The starting design is a 63-residue minibinder that rests mainly by its C-terminal loop against strands and loops of its target, a KY-like immunoglobulin-like domain-containing protein from Autobranchia. All structures and outcomes here are computed, not measured in a laboratory.

Target sequence: MAGKKPEIPEGYLGPQEKWNELGLKSMTHPNPEIIARDNHLKIEIESSMTHIKFTYQLIHCISEKEYSEYVFAQMKEGIIHVLVHMPETGYYKLQLYALPSADESKSLPNVFNYLIRCTTAAQTVHPFPKHYAQWKDGCFLHEPLVLHSNSNLTNINWRVNVPHANAVAVVVDEEWFHFENRGGPVWVAKFSLDKYRGSNSKVKLSANFQGDEESKFSTMLEFTI

Starting binder: MASRYSENSPAAREYRRVLRRYQAAVRANGGRPTPAARRRLFRELRAIYRRYPDFRVLEEDFR

This is the structural model for those sequences.
Amino acid sequence: MAGKKPEIPEGYLGPQEKWNELGLKSMTHPNPEIIARDNHLKIEIESSMTHIKFTYQLIHCISEKEYSEYVFAQMKEGIIHVLVHMPETGYYKLQLYALPSADESKSLPNVFNYLIRCTTAAQTVHPFPKHYAQWKDGCFLHEPLVLHSNSNLTNINWRVNVPHANAVAVVVDEEWFHFENRGGPVWVAKFSLDKYRGSNSKVKLSANFQGDEESKFSTMLEFTI
Amino acid sequence: MASRYSENSPAAREYRRVLRRYQAAVRANGGRPTPAARRRLFRELRAIYRRYPDFRVLEEDFR
């Protein structure tokens, strides 16, 4: 048995007060109760707002363990793409938070809550990369979404959108791997990180943004291998 | 529309206390956070989230 269904307070599931005000609409999962027969889940949320900040919390209900490192959200063309990888079977609460980017509030309101029943743990799970503050509107990671010590680290293909960048690089320890611009915001690279396998090294996707000093690179995403 | 967040809410008060401790640790270390200070910050933030499910901050702001 996947564990007991948790008691859910009235009004907890689904849209909260600010959901409609922020112009949000679930494209793929309008029902706040999800039965996930795959432990890798993708949720797509339409946003009419172009400059929105969002975050999330993923809680395994029976253990109360927080698995937010197994959620990755990014926006492209008015769609928030939310990836959820569940390490265990059972019930999860996925809580979504959002606020207009121009709002200076210190906290983001809860806007939507899902109850997810994960019926299988067939696929391996690994933490997604960590966002840094310089992962700004228009940034989008195509690949790789996950890196870890058991990944194929030979000839890793990188594809990322970074608007307003003069240069993009991956930095591991003191070694730099520069990206090639493919037009507009699209940056690509191919290189090996096999020598860092199992080193617990931080892999930092970084950019020199237009308007910054030429030598200033800011971290946008951080993987650990 | 008016903001729903109160600067005087219990969650906001607890957050300010946590933030002041973190900022003091950063100042004591020459303006740089240590790994230990970040681990304490995130532990204390998660305690706030458990008490106040409507309260969440962007953790990337502390990286």
């Amino acid at each position: 048995m996947a564990g007991k269904k948790p008691e859910i307070p009235e009004g907890y599931l689904g849209p909260q007060e600010k959901w409609n005000e922020l112009g949000l609409k679930s494209m793929t999962h309008p029902n706040p109760e999800i039965i996930a027969r795959d432990n890798h889940l993708k949720i797509e949320i339409e946003s009419s707002m172009t400059h929105i900040k969002f975050t999330y919390q993923l809680i395994h209900c029976i253990s109360e363990k927080e698995y937010s490192e197994y959620v990755f959200a990014q926006m492209k063309e008015g769609i928030i793409h939310v990836l959820v990888h569940m390490p265990e079977t059972g019930y999860y609460k996925l809580q979504l938070y959002a606020l207009p980017s121009a709002d200076e509030s210190k906290s983001l309101p809860n806007v939507f809550n899902y109850l997810i029943r994960c019926t299988t743990a067939a696929q391996t799970v690994h933490p997604f990369p960590k966002h840094y503050a310089q992962w700004k509107d228009g940034c989008f990671l195509h690949e790789p979404l996950v890196l870890h010590s058991n990944s194929n680290l030979t000839n890793i293909n990188w594809r990322v959108n970074v608007p307003h960048a003069n240069a993009v690089a991956v930095v591991v320890d003191e070694e730099w791997f520069h990206f090639e611009n493919r037009g507009g915001p699209v940056w690509v690279a191919k290189f090996s990180l096999d020598k860092y396998r199992g080193s617990n090294s931080k892999v930092k996707l970084s950019a020199n943004f237009q308007g910054d000093e030429e030598s200033k690179f800011s971290t946008m995403l951080e993987f650990t291998i | 529309m008016a903001s729903r967040y109160s600067e005087n809410s219990p969650a906001a008060r607890e957050y300010r206390r946590v933030l002041r401790r973190y900022q003091a640790a950063v100042r004591a270390n020459g303006g740089r956070p240590t790994p230990a200070a970040r681990r304490r910050l995130f532990r204390e933030l998660r305690a706030i989230y458990r008490r106040y499910p409507d309260f969440r901050v962007l953790e990337e702001d502390f990286r």

Binder Arg56 lies against target Thr55, Gln57 and Tyr97 and pairs backbones with target Leu108. Further along, binder Leu58 meets target Lys53, Thr55 and Leu108, while binder Glu60 and Arg63 reach the target's Lys130–Ala133 loop. Each round makes substitutions in the best binder so far, called the baseline.

## Round 1

Problem: Binder Tyr15, in helix 1, grazes target Lys106, while Phe62, in the C-terminal loop, has no lasting contact. What do Y15F and F62Y do?

Solution: The variant is expected to be a stronger binder and becomes the baseline. Phe15 settles against target Lys106 and Tyr62 brushes it, although some contacts go, including binder Arg46's salt bridge to target Glu66. A less polar ring may suit lysine's hydrocarbon stem, but neither substitution is isolated.

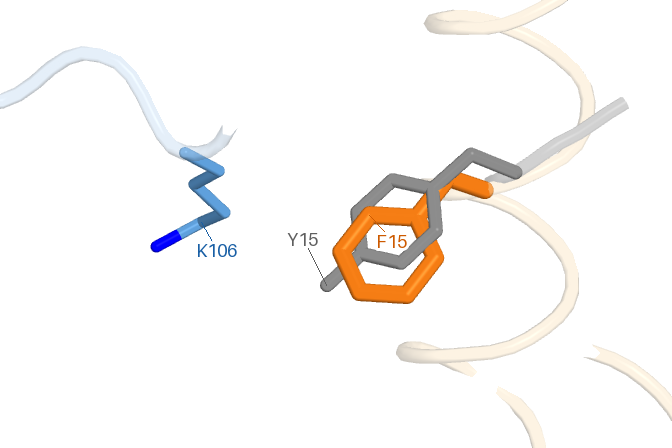
Y15F beside target Lys106, with the old side chain gray, the new one orange and the target blue. Each close-up shows one of several predicted models, with close polar atoms joined by dashes; some don't hold up in repeat predictions, and the text doesn't count them.

## Round 2

Problem: In the binder's N-terminal loop, Tyr5 rests on target Pro109 and Glu7 skims target Ser105 and Lys106. Binder Glu44, in helix 2, is outside the interface. How do Y5F, E7D and E44D fare?

Solution: A stronger binder is expected, and all three carry forward. Phe5 nestles among target Lys18, Leu22, Leu99, Pro100, Asp103 and Pro109, its backbone hydrogen-bonding to target Ser105. Asp7 hydrogen-bonds to target Ser107. Either ring burial or the new bonds could explain the gain.

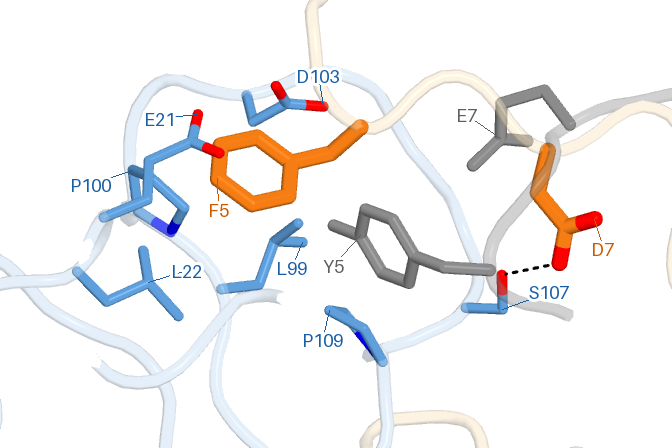
Y5F and E7D near target Leu22, Leu99, Ser107 and Pro109, with the old binder overlaid on the new pose.

## Round 3

Problem: Binder Ser3 hydrogen-bonds to target Asp103, Arg56 engages target Gln57, Tyr97 and Leu108, and Glu60 lies against target His131 and Tyr132. What follows from S3R, R56F and E60F?

Solution: This is expected to be a far weaker binder, so the baseline stays. It cannot be placed reliably on the target. Lost polar interactions are a plausible cause.

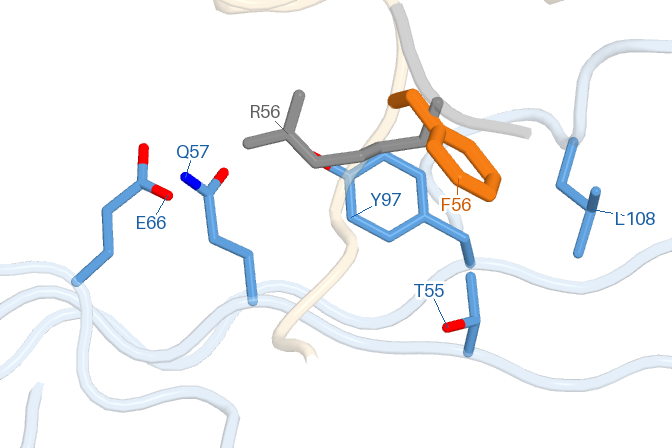
R56F overlaid on the baseline pose, near target Gln57, Tyr97 and Leu108.

## Round 4

Problem: The binder's helical Ala28 and Ile48 make no regular target contact, and its Tyr62 only brushes target Lys106. What about A28R, I48V and Y62L?

Solution: Expected to be a much weaker binder, the variant is dropped. No dependable binding arrangement emerges, and the sparse original contacts do not explain why.

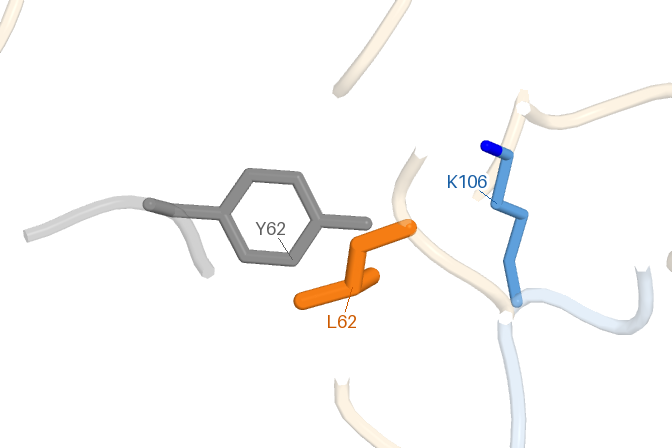
Y62L overlaid on the baseline pose, beside target Lys106.

## Round 5

Problem: Binder Asp7 hydrogen-bonds to target Ser107, and Tyr62 grazes target Lys106. How do D7R and Y62M compare?

Solution: The baseline holds, as a far weaker binder is expected. The variant's placement is uncertain. A long, positive arginine may lose aspartate's bond and repel target Lys106, though Y62M could also contribute.

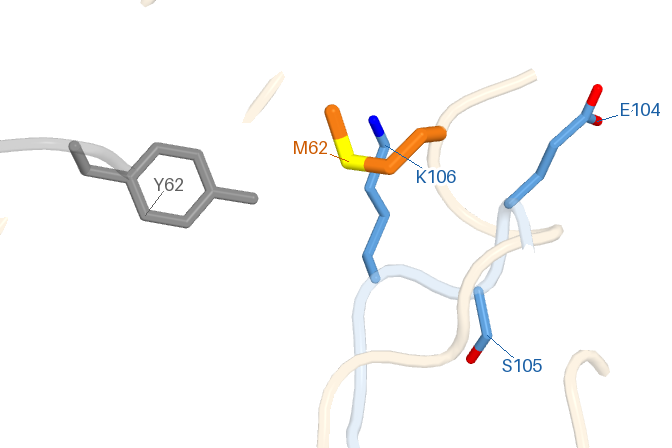
Y62M overlaid on the baseline pose, near target Glu104, Ser105 and Lys106.

## Round 6

Problem: Binder Pro53 lightly meets target Gln57, Gln95 and Tyr97, while Phe55 leans on target Ser107. What do P53I and F55V bring?

Solution: They are expected to give a much weaker binder and are discarded. No trustworthy complex is predicted. Losing proline's rigidity and phenylalanine's broad surface may loosen the loop.

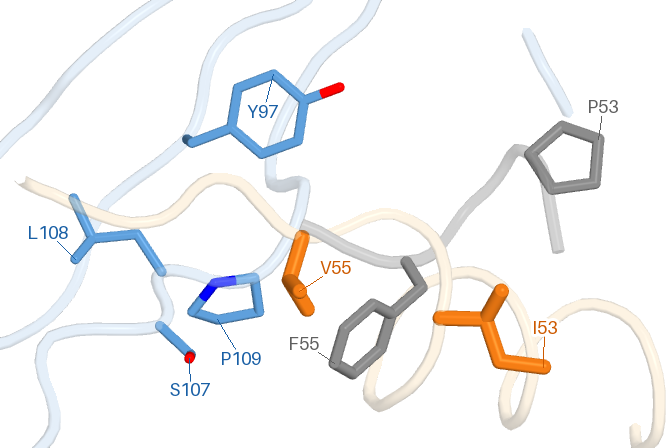
F55V and P53I with target Tyr97, Ser107, Leu108 and Pro109.

## Round 7

Problem: Binder loop residue Asn8 has no settled target partner, while Glu60 touches target His131 and Tyr132. What happens with N8D and E60F?

Solution: A far weaker binder is expected, and neither is kept. Its position on the target is unresolved. E60F also appears in round 3, suggesting that a bulky ring fits poorly here, though neither round isolates it.

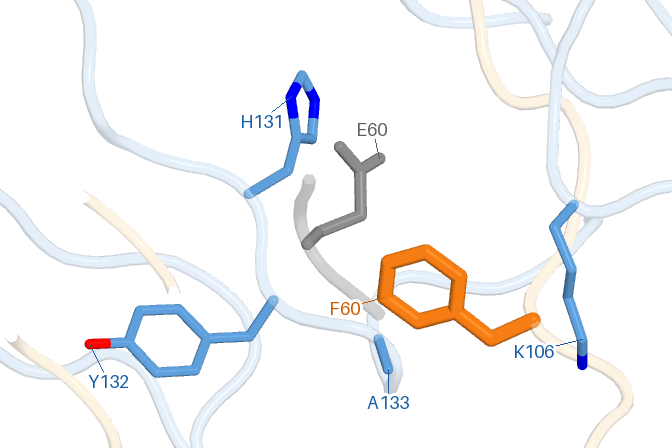
E60F overlaid on the baseline pose, near target His131, Tyr132 and Ala133.

## Round 8

Problem: Binder Val18, in helix 1, is off the interface, and loop residue Asp54 just reaches target Tyr97. How do V18A and D54L fare?

Solution: The result is expected to be a stronger binder and becomes the baseline. The backbones of Leu54 and Pro53 hydrogen-bond to target Tyr97 and Gln95, respectively. Binder Val57 gains contact with target Ser107, while Arg56 loses its hydrogen bond to target Gln57. Removing a charge may let the loop settle against the target strand.

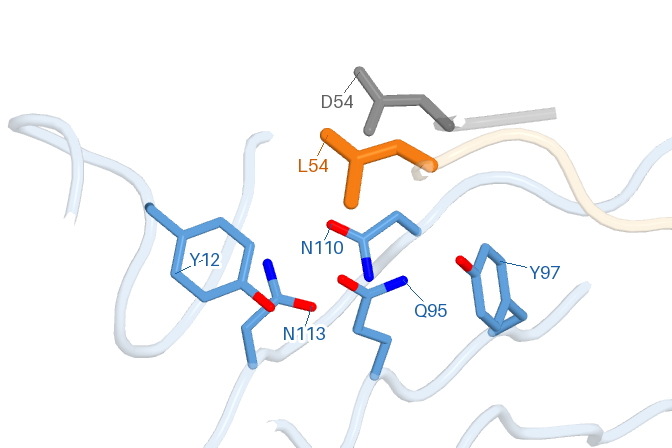
D54L with target Tyr12, Gln95, Tyr97, Asn110 and Asn113.

## Round 9

Problem: Binder Phe5 fills the pocket around target Leu99, Phe55 meets target Ser107, and Leu58 rests on target Lys53 and Leu108. What do F5T, F55T and L58Y do?

Solution: Together they are expected to make a much weaker binder, leaving the baseline in place. No reliable contacts can be assigned. Small, polar threonines probably cannot replace the rings' packing, although Tyr58 may share responsibility.

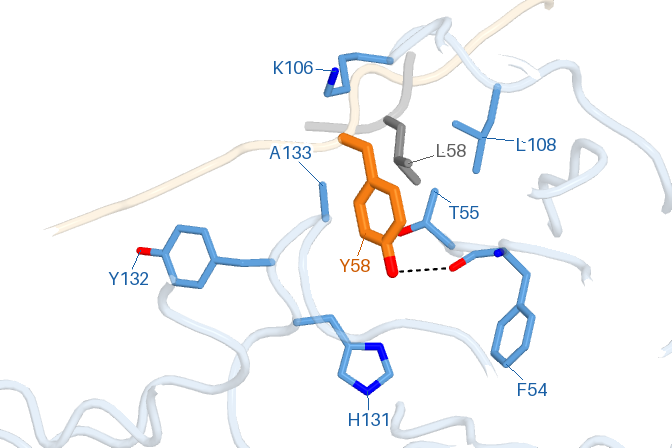
L58Y with target Phe54, Thr55, Leu108 and Tyr132.

## Round 10

Problem: Binder Ser3 hydrogen-bonds to target Asp103, Leu54's backbone to target Tyr97, and Arg56 to the backbones of target Tyr56 and Leu108. What follows from S3R, L54D and R56F?

Solution: The variant is expected to be a far weaker binder and is set aside. It docks differently, with Phe56 against target Trp176, His178, Ser215 and Phe217, and binder Arg3 and Asp54 disengaged. The move suggests that the original site no longer holds the loop well.

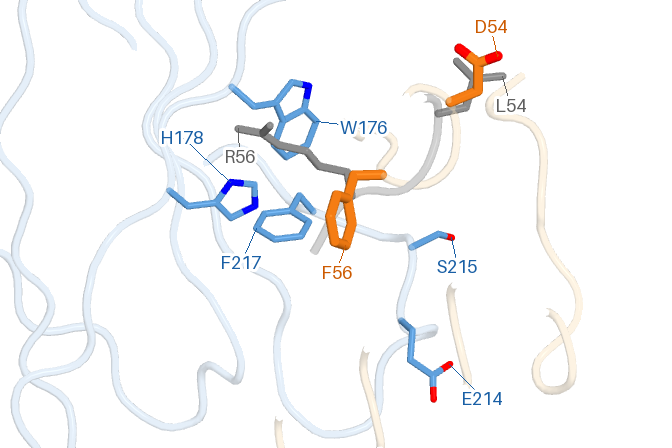
R56F and L54D with target Trp176, His178, Ser215 and Phe217, the old binder overlaid on the variant's pose.

## Round 11

Problem: Binder Pro53's backbone bonds to target Gln95, Arg56 spans target Tyr56, Gln57, Tyr97 and Leu108, and Tyr62 skims target Lys106. What about P53N, R56T and Y62E?

Solution: None carries forward, because a much weaker binder is expected. Its docking is unclear. Threonine likely lacks arginine's reach, but the accompanying substitutions prevent a firm attribution.

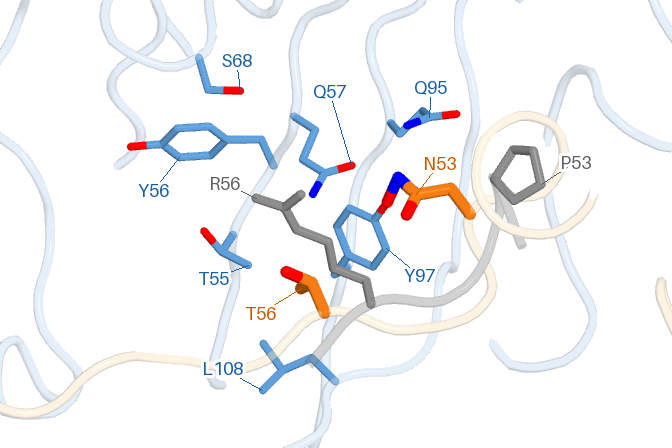
R56T and P53N with target Tyr56, Gln57, Gln95 and Tyr97.

## Round 12

Problem: Binder Leu54 bonds through its backbone to target Tyr97, and Glu60 lies along target His131, Tyr132 and Ala133. How do L54I and E60V compare?

Solution: The expectation is a far weaker binder, and the baseline stands. No convincing placement emerges. Both new side chains branch close to the backbone, which might distort the loop.

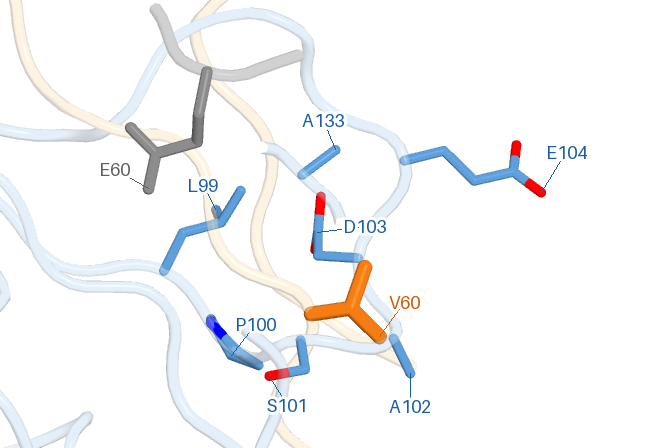
E60V overlaid on the baseline pose, with target Leu99 through Glu104 and Ala133.

## Round 13

Problem: Binder Phe5 occupies the target's Leu99 pocket, Phe15 leans on target Lys106, and Leu58 meets target Lys53 and Leu108. What do F5V, F15Y and L58Y bring?

Solution: This combination is expected to be a much weaker binder and is dropped. Val5 merely grazes target Asp103. Tyr15 and Tyr58 keep their partners, and Tyr58 adds a backbone bond to target Lys106. Binder Val57 also gains that lysine, while Glu60 loses target Ala133. The vacated pocket is the likeliest cause.

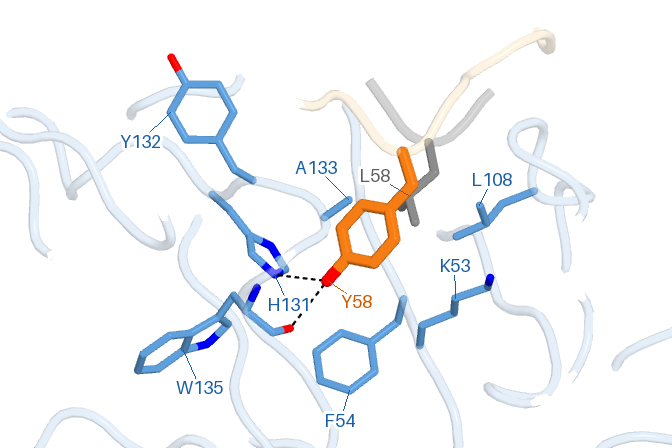
L58Y with target Lys53, Phe54, Leu108 and Tyr132.

## Round 14

Problem: Binder Ala2, near the N terminus, has no lasting contact, while Phe5 sits among target Lys18, Leu22, Leu99 and their neighbours. What happens with A2S and F5Y?

Solution: A comparable binder is expected, so the baseline stays. Ser2 remains free. Tyr5 contacts target Lys18, Leu99, Ser105, Ser107, Leu108 and Pro109, with a backbone bond to target Asp103, and binder Val57 gains target Lys106. The pocket appears to accept either ring, so Y5F alone may not explain round 2.

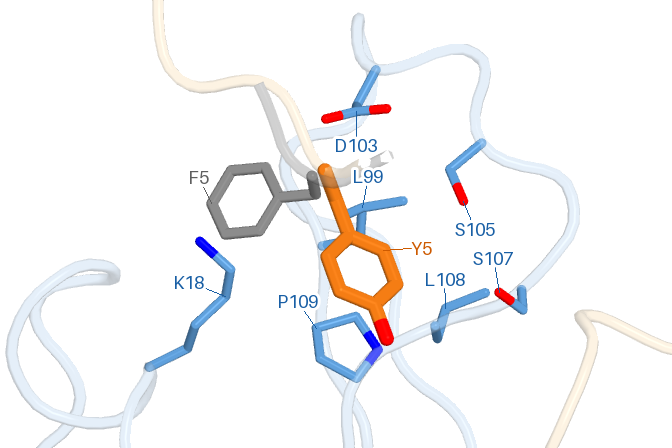
F5Y with target Lys18, Leu99, Asp103 and Pro109.

## Round 15

Problem: Binder Arg56 engages target Tyr56, Gln57, Tyr97 and Leu108, and Glu60 rests along target His131 to Ala133. How do R56Y and E60M fare?

Solution: Both are rejected, as the variant is expected to be a far weaker binder. It has no credible docked position. Neutral replacements may fail to reproduce the polar interactions of either charged residue.

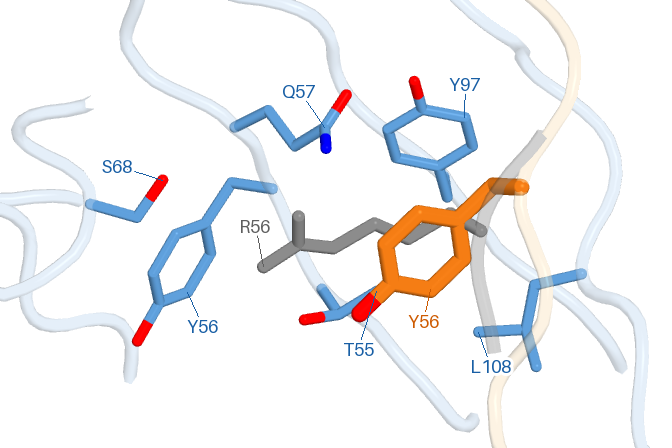
R56Y with target Tyr56, Gln57, Tyr97 and Leu108.

## Round 16

Problem: Binder Ala2 has no stable partner, and Leu54's backbone bonds to target Tyr97. What do A2S and L54D do?

Solution: A much weaker binder is expected, and the baseline is retained. Ser2 brushes target Glu104, and Asp54 only skims target Tyr97. Binder Pro53 loses its bond to target Gln95, and Val57 leaves target Ser107. Since A2S is tolerated in round 14, L54D is the probable cause, perhaps because its charge unseats the loop.

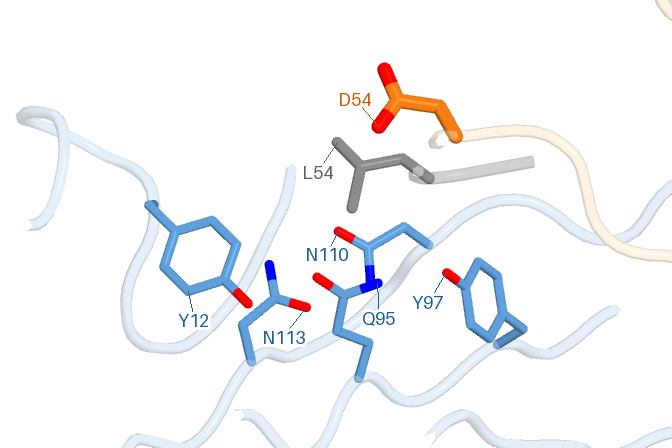
L54D with target Tyr12, Gln95, Tyr97, Asn110 and Asn113.

## The resulting design

The best design comes from round 8 and carries Y5F, E7D, Y15F, V18A, E44D, D54L and F62Y. It is expected to be a far stronger binder than the start, with a confidently predicted interface.

Final binder: MASRFSDNSPAAREFRRALRRYQAAVRANGGRPTPAARRRLFRDLRAIYRRYPLFRVLEEDYR

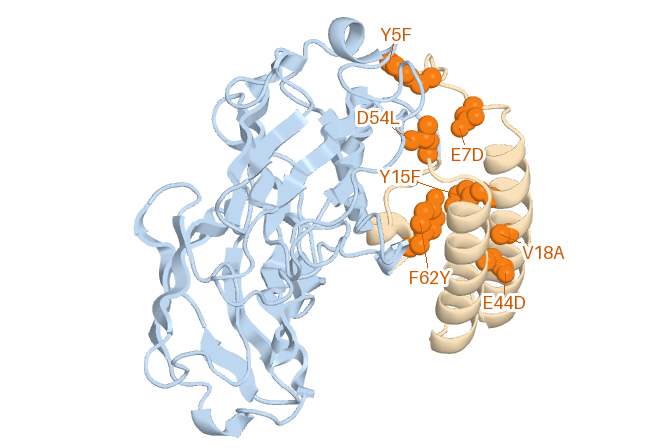
The final complex, with the target pale blue, the binder pale orange and side chains that differ from the start as orange spheres.

The predictions favor a binder that grips with both terminal loops. At the N-terminal end, they favor Phe or Tyr at position 5 for the target's Leu99 pocket, flanked by the short hydrogen-bonding Ser3 and Asp7. In helix 1, nonpolar Phe15 and Leu19 rest against target Lys106.

In the binder's C-terminal loop, the favored pattern is Pro53 and Leu54 presenting their backbones to target Gln95 and Tyr97, hydrophobic Phe55, Val57 and Leu58 around a long, hydrogen-bonding Arg56, and Glu60 and Arg63 along the target's Lys130–Ala133 loop. The predictions argue most clearly against aspartate at binder position 54. They also discourage small side chains at 5 or 55 and replacing Arg56, Glu60 or Tyr62, though that evidence comes only from combined substitutions.